Q: The target is D,D-heptose 1,7-bisphosphate phosphatase from a Flavobacteriales bacterium.

Target sequence: MNKAVFLDRDGVINVERGEYTYLISDFQWVDNIKANLKKLSNKGYSLIVITNQGGIAKGIYSLQQVEELHQFIRSELRKSGVEIARIYISPHHEDHGKSLDRKPGSLMFERAIYHFNLDPTQCVMIGDSDRDIVPSKKVGIGQNFLINANESIDNIVEGL

Starting minibinder: NIIKILSQAFSSDEAEKMLRPLIRAYKSGKASEKFQKLVEIFDRLVDVIYYKKYDDDFDFDFLQ

Computed backbone of the complex, before any changes:
């Protein structure tokens, strides 16, 4: 059985701006996040991102724009020796229908646990909202960290 | 190909509703290898339908 750290994107990996982040020009790394992701990888964790991107359903930006941003993120992290195993996106929004994947729905976590053969009791979730923590606990993730948006995760990583 | 055919028959919601019980049945520890392939088909189908629904420039082969 494998272990992973699940991370929200906005407010954890990139700076939460109070506006949609779908362009590389708007993207800023949270302080020290690349070094912290490297440390987590060195501790044997797979790195998995779980992100709501409801701006897609609202027509504010496209799935292609988000995928291009995510290719940039992966490329930059690879320069630091960090591999993201997978980024799970929910393009849905409650104003445009129900879904099982959009957090606090748990389907994106369930897909990752299945796909990577994870033991959820050995997994970690780091998010900046109860929408991240509620579904993570529901699927049995053993350690759950609610941070303030844009807060560095240094102390969490040192404690793992 | 089977993913293309299924993407024409299932909505996003329907694909998610198929996938979840398959994953949960697998986690019960009783799944065959054929069942695992079925889960993988529906897992990929969810992504393909998202691209089909939300990406006007969607090339079905991109996600093959």
């Amino acid at each position: 059985m494998n272990k992973a750290v699940f991370l929200d994107r906005d407010g954890v990996i990139n700076v939460e701006r109070g506006e949609y982040t779908y362009l590389i020009s708007d993207f800023q790394w949270v302080d020290n996040i690349k070094a912290n992701l490297k440390k987590l990888s060195n501790k044997g964790y797979s790195l998995i991102v779980i992100t709501n991107q409801g701006g897609i359903a609202k027509g504010i930006y496209s799935l292609q724009q988000v995928e291009e941003l995510h290719q940039f993120i992966r490329s930059e992290l690879r320069k630091s020796g960090v591999e993201i195993a997978r980024i799970y996106i929910s393009p849905h929004h409650e104003d445009h229908g129900k879904s099982l994947d959009r957090k606090p729905g748990s389907l994106m976590f369930e897909r990752a646990i299945y796909h990577f053969n994870l033991d959820p009791t050995q997994c970690v979730m780091i998010g900046d909202s109860d929408r991240d923590i509620v579904p993570s606990k529901k699927v049995g993730i053993g350690q759950n960290f609610l941070i303030n948006a844009n807060e560095s995760i240094d102390n969490i990583v040192e404690g793992l | 190909n089977i993913i293309k055919i299924l993407s024409q028959a299932f909505s996003s919601d329907e694909a998610e509703k198929m996938l979840r019980p398959l994953i949960r049945a697998y986690k019960s520890g009783k799944a065959s290898e054929k069942f695992q392939k079925l889960v993988e088909i529906f897992d990929r189908l969810v992504d393909v339908i998202y691209y089909k629904k939300y990406d006007d420039d969607f090339d079905f082969d991109f996600l093959q």

A: All structures and binding changes here are computational predictions, not laboratory measurements.

Q: What do the binder substitutions E16Q and Y26V do? E16 hydrogen-bonds to the target's H92 and L100 backbone, close to D101, while Y26 rests on the target's Y114.

A: Predicted affinity increases, making this the best design so far. Q16 keeps the L100 bond and adds bonds to D101, and V26 still touches Y114. The neutral amide probably relieves repulsion from D101, though either substitution could contribute.

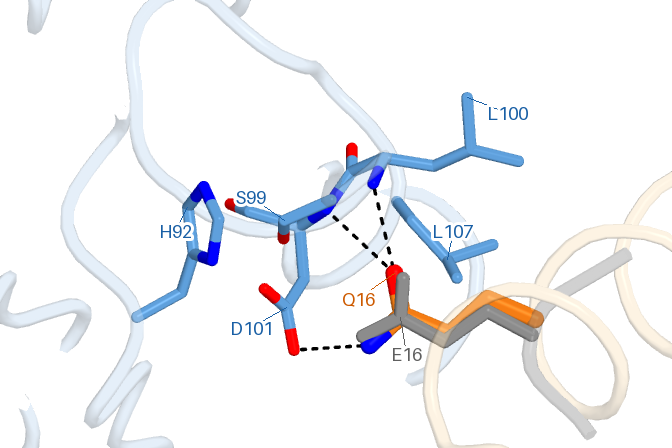
E16Q near the target's H92, L100 and D101, with the old side chain gray, the new one orange and target residues blue. Throughout, dashed lines are the polar contacts of just the one model drawn; some don't hold up in repeat predictions, and the text doesn't count them.

Q: What about L19Y with D43Q? L19 lies against the target's R111, which D43 holds by a salt bridge and a backbone hydrogen bond.

A: Computed binding goes down sharply, and no reliable pose emerges. Glutamine cannot form that salt bridge, and tyrosine may crowd the site.

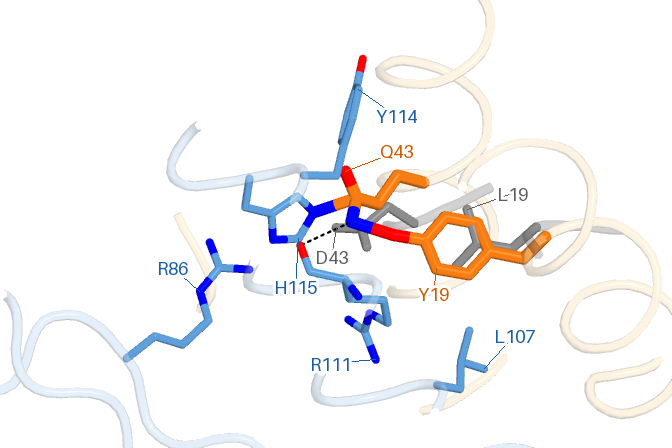
D43Q and L19Y around the target's R111.

Q: And D43G with D56N? D43 pairs with the target's R111, whereas D56, in a loop, has no lasting contact.

A: This mutant is a far poorer predicted binder, with an uncertain placement. Glycine seems the likelier cause, since it removes the charge and can destabilize a helix.

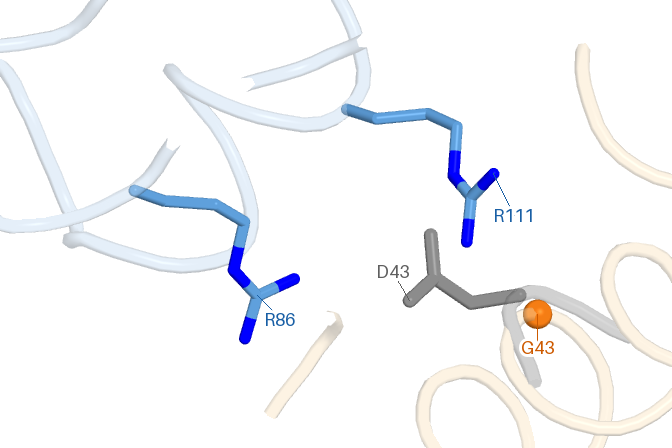
D43G beside the target's R86 and R111.

Q: How do V26Y and V39M fare? Both valines sit against the target's Y114.

A: Predicted affinity falls steeply, leaving no trustworthy pose. The starting design accommodates Y26, so the longer methionine, alone or alongside tyrosine, may be what fits badly.

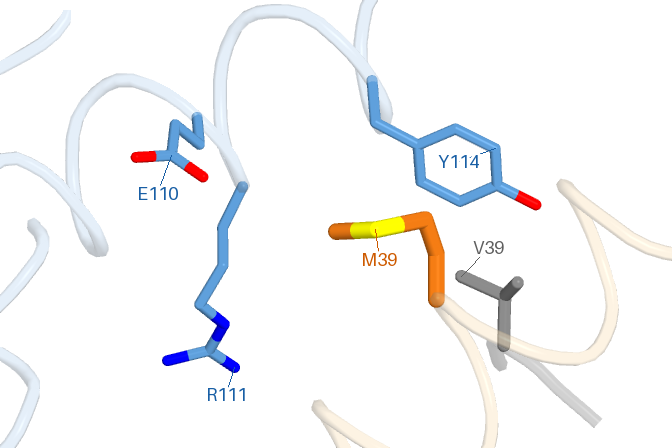
V39M near the target's Y114.

Q: What comes of R20Q, I23L and V26H? On the target, R20 touches L100, bonds to S106 and forms a salt bridge with E110; I23 meets R111 and Y114; and V26 meets Y114.

A: The mutant is expected to be a stronger binder and becomes the best design so far. Q20 lies on L100 and L107 and hydrogen-bonds to E110, L23 extends its packing to E110, and H26 stays on Y114. The binder's L19 also gains the target's L107, and D43 gains H115. The helices may seat more snugly, but no single substitution can be credited.

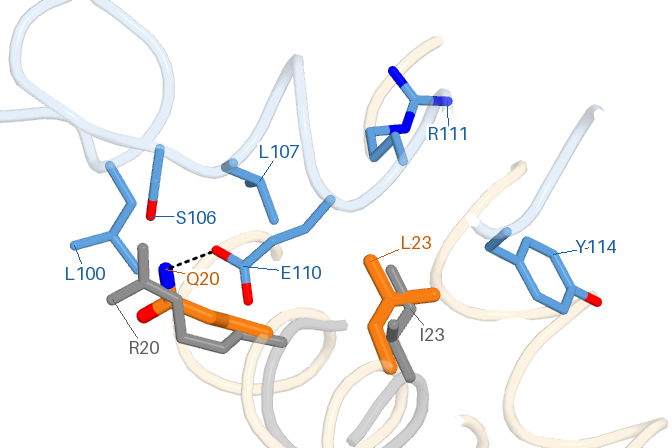
R20Q and I23L among the target's L100, L107, E110, R111 and Y114.

Q: What happens with Q16N, Q36K and Y51R? Q16 hydrogen-bonds to the target's L100 and D101, Q36 bonds to Y114, and Y51 bonds to E67 while covering L63.

A: Here predicted affinity decreases greatly. N16 and K36 lose those hydrogen bonds, R51 gives up L63 for a salt bridge with E67, and the binder's D43 leaves the target's H115. Asparagine may be too short to do glutamine's job.

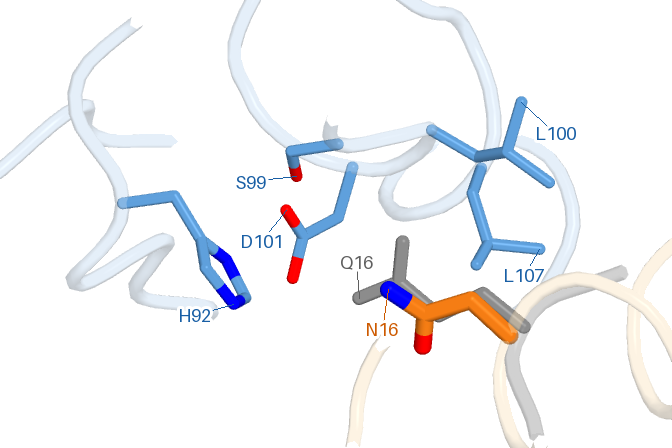
Q16N beside the target's L100, D101 and L107.

Q: How about K27Y, D47E and D55N? K27 grazes the target's P120 and V139, D47 forms salt bridges with R86 and R111, and D55 brushes L63.

A: The result is a much poorer predicted binder, without a dependable pose. Glutamate keeps the charge but may overshoot the arginines, although the other substitutions could be responsible.

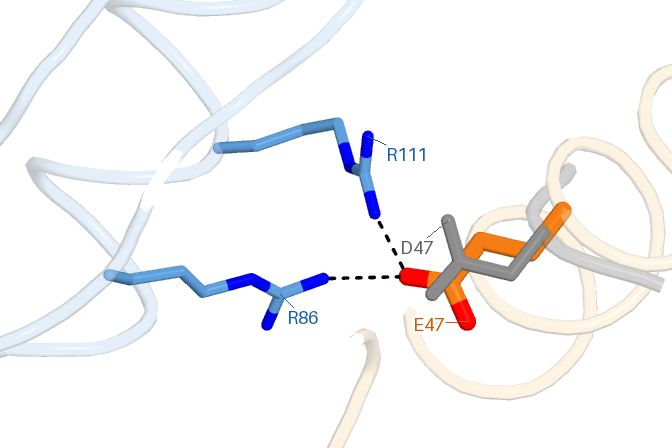
D47E facing the target's R86 and R111.

Q: What follows from Q16A, H26Q and D47H? Q16 bonds to the target's L100 and D101, H26 touches Y114, and D47 bridges R86 and R111.

A: Computed binding goes down a long way. Q26 retains Y114, but A16 and H47 hardly reach the target. Hydrogen bonds from the binder's S12 and D43 vanish too. Stripping polar anchors from both helices plausibly loosens the whole interface.

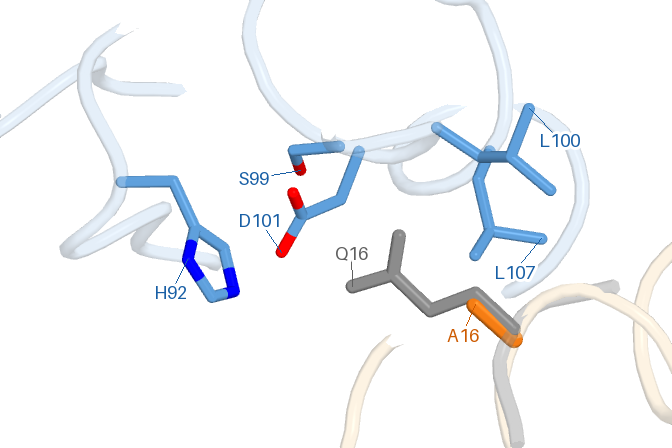
Q16A near the target's L100, D101 and L107.

Q: And L23F with D43F? L23 nestles among the target's E110, R111 and Y114, and D43 engages R111 and H115.

A: A far weaker binder is expected, and its position is unresolved. The rings may be too bulky, and again the aspartate facing R111 is gone.

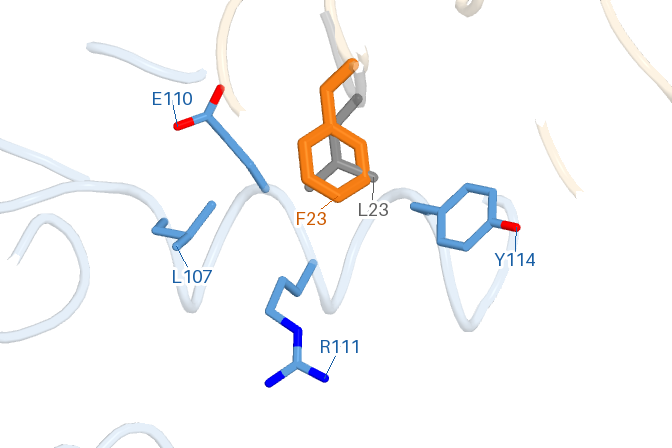
L23F, laid onto the earlier design's pose, near the target's E110, R111 and Y114.

Q: What does K27R do alone? K27 only skims the target's P120 and V139.

A: Predicted affinity rises, and this is now the best design so far. R27 lies against the target's I113 and hydrogen-bonds to the V139 backbone. The charge is unchanged, so arginine's reach and extra hydrogen-bond donors probably explain the gain.

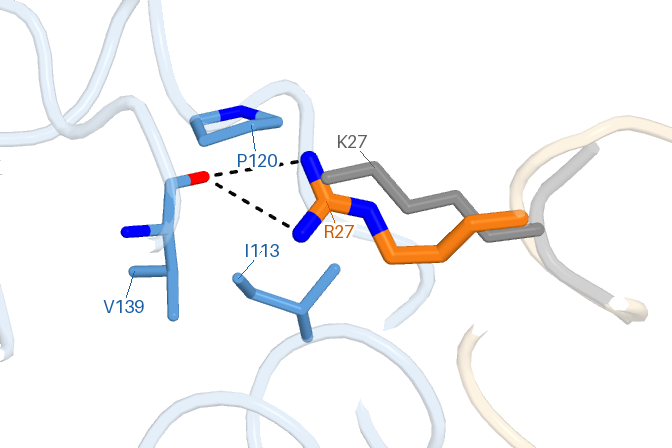
K27R with the target's I113, P120 and V139.

Q: What about Q36I and Y50D? Q36 now has no consistent contact, while Y50 leans on the target's P91 and hydrogen-bonds to D101.

A: Computed binding goes up, so both substitutions enter the best design so far. I36 grazes the target's Y114, and D50 keeps P91 and bonds to H92. The binder's D13 and E40 gain contacts with the target's K98 and Y114, respectively. These additions may outweigh having D50 near the like-charged D101, but the two substitutions' effects cannot be separated.

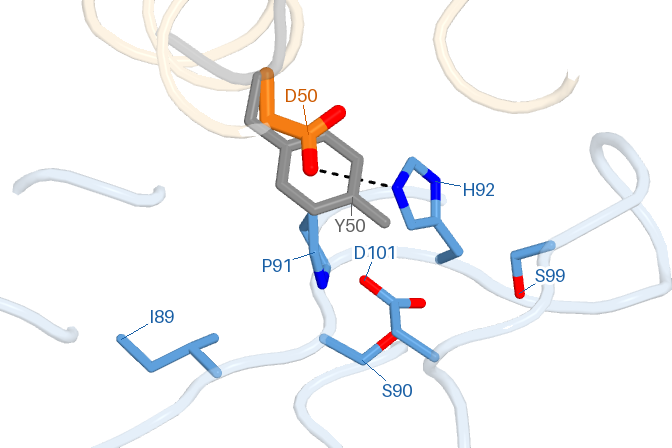
Y50D beside the target's P91, H92 and D101.

Q: How do Q16M, R24H and D57A turn out? Q16 bonds to the target's L100 and D101, R24 forms a salt bridge with E110 near K138, and D57 brushes Q64.

A: Predicted affinity decreases. M16 packs broadly, reaching the target's H92 and S99, but makes no hydrogen bonds. H24 has only a hydrogen bond to E110, and A57 has no stable contact. Extra packing apparently fails to repay the lost polar interactions.

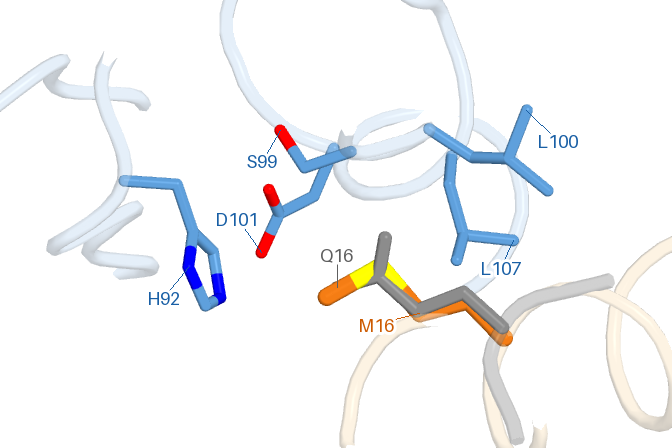
Q16M among the target's H92, S99, L100, D101 and L107.

Q: And Q16K with R27K? Q16 bonds to the target's L100 and D101, while R27 holds I113 and V139.

A: This one is expected to be a much weaker binder. K16 gains a salt bridge with D101 and a bond to the target's H92 but loses the L100 backbone bond. K27 barely reaches the target, and the binder's D13 and D43 lose K98 and H115, respectively. Undoing K27R probably accounts for part of the drop.

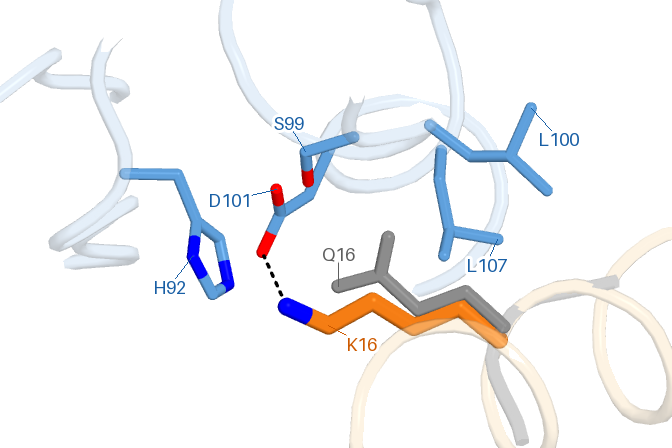
Q16K near the target's H92, L100 and D101.

Q: What do K17E and Y51K bring? K17 touches the target's L100, and Y51 covers L63 and bonds to E67.

A: Predicted affinity is essentially unchanged, and neither is kept. E17 still touches L100, while K51 forms a salt bridge with E67, perhaps offsetting the lost ring packing.

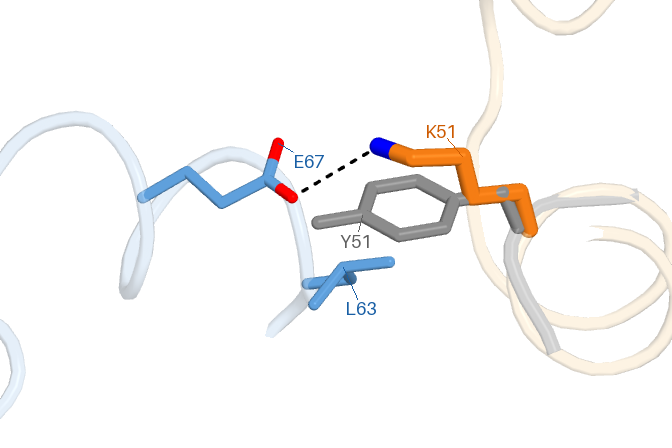
Y51K beside the target's L63 and E67.

Q: What if K17E comes with A9K? K17 lies on the target's L100, and A9 has no regular contact.

A: Computed binding holds about level, so the best design so far stands. K9 finds no partner, and E17 just skims the target's K98 and L100, suggesting both positions are peripheral.

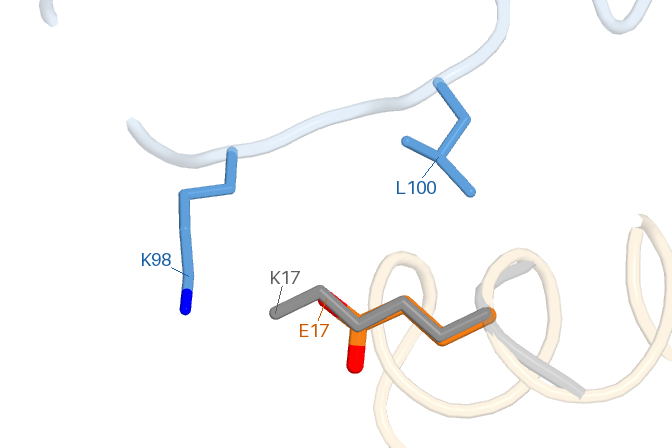
K17E near the target's K98 and L100.

Q: And Y51K with L63V? Y51 meets the target's L63 and E67, while the binder's own L63 makes no lasting contact.

A: The mutant is about as good a predicted binder and is not adopted. K51 again pairs with E67 and V63 stays uninvolved, so lysine looks like an even trade for tyrosine.

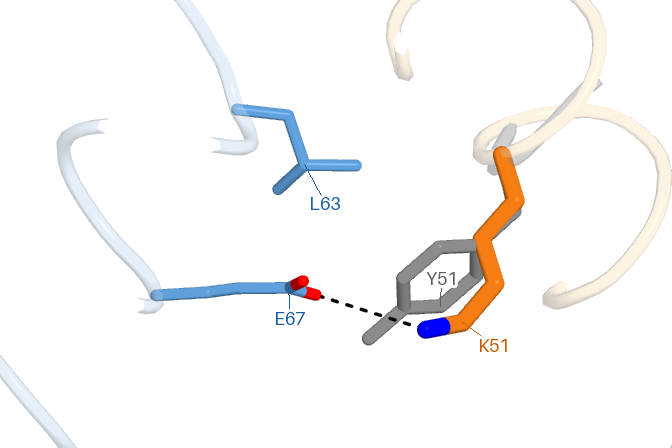
Y51K with the target's L63 and E67.

Q: Which design is best overall?

A: The one carrying E16Q, R20Q, I23L, Y26H, K27R, Q36I and Y50D. It is a far better predicted binder than the start, with a confidently modelled interface.

Final sequence: NIIKILSQAFSSDEAQKMLQPLLRAHRSGKASEKFIKLVEIFDRLVDVIDYKKYDDDFDFDFLQ

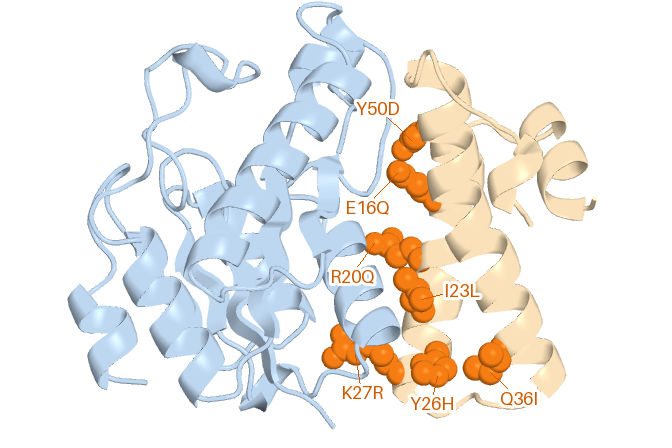
The final complex, with the target pale blue, the binder pale orange and the side chains that differ from the start as orange spheres.

Q: What does this target want from a binder?

A: The predictions favor aspartates at binder positions 43 and 47, facing the target's R111 and, for D47, R86 too. They favor glutamine at 16, bonding to the target's L100 and D101, and arginine at 27, reaching I113 and V139. Moderate-sized hydrophobic side chains at 19, 23 and 39 suit the target's L107, R111 and Y114. Q20, H26, I36 and D50 belong to favorable combinations, while position 17 tolerates glutamate and 51 tolerates lysine.

The predictions argue against replacing D43, D47 or Q16, or adding bulk at 19, 23 or 39, though each of those changes appears only alongside others.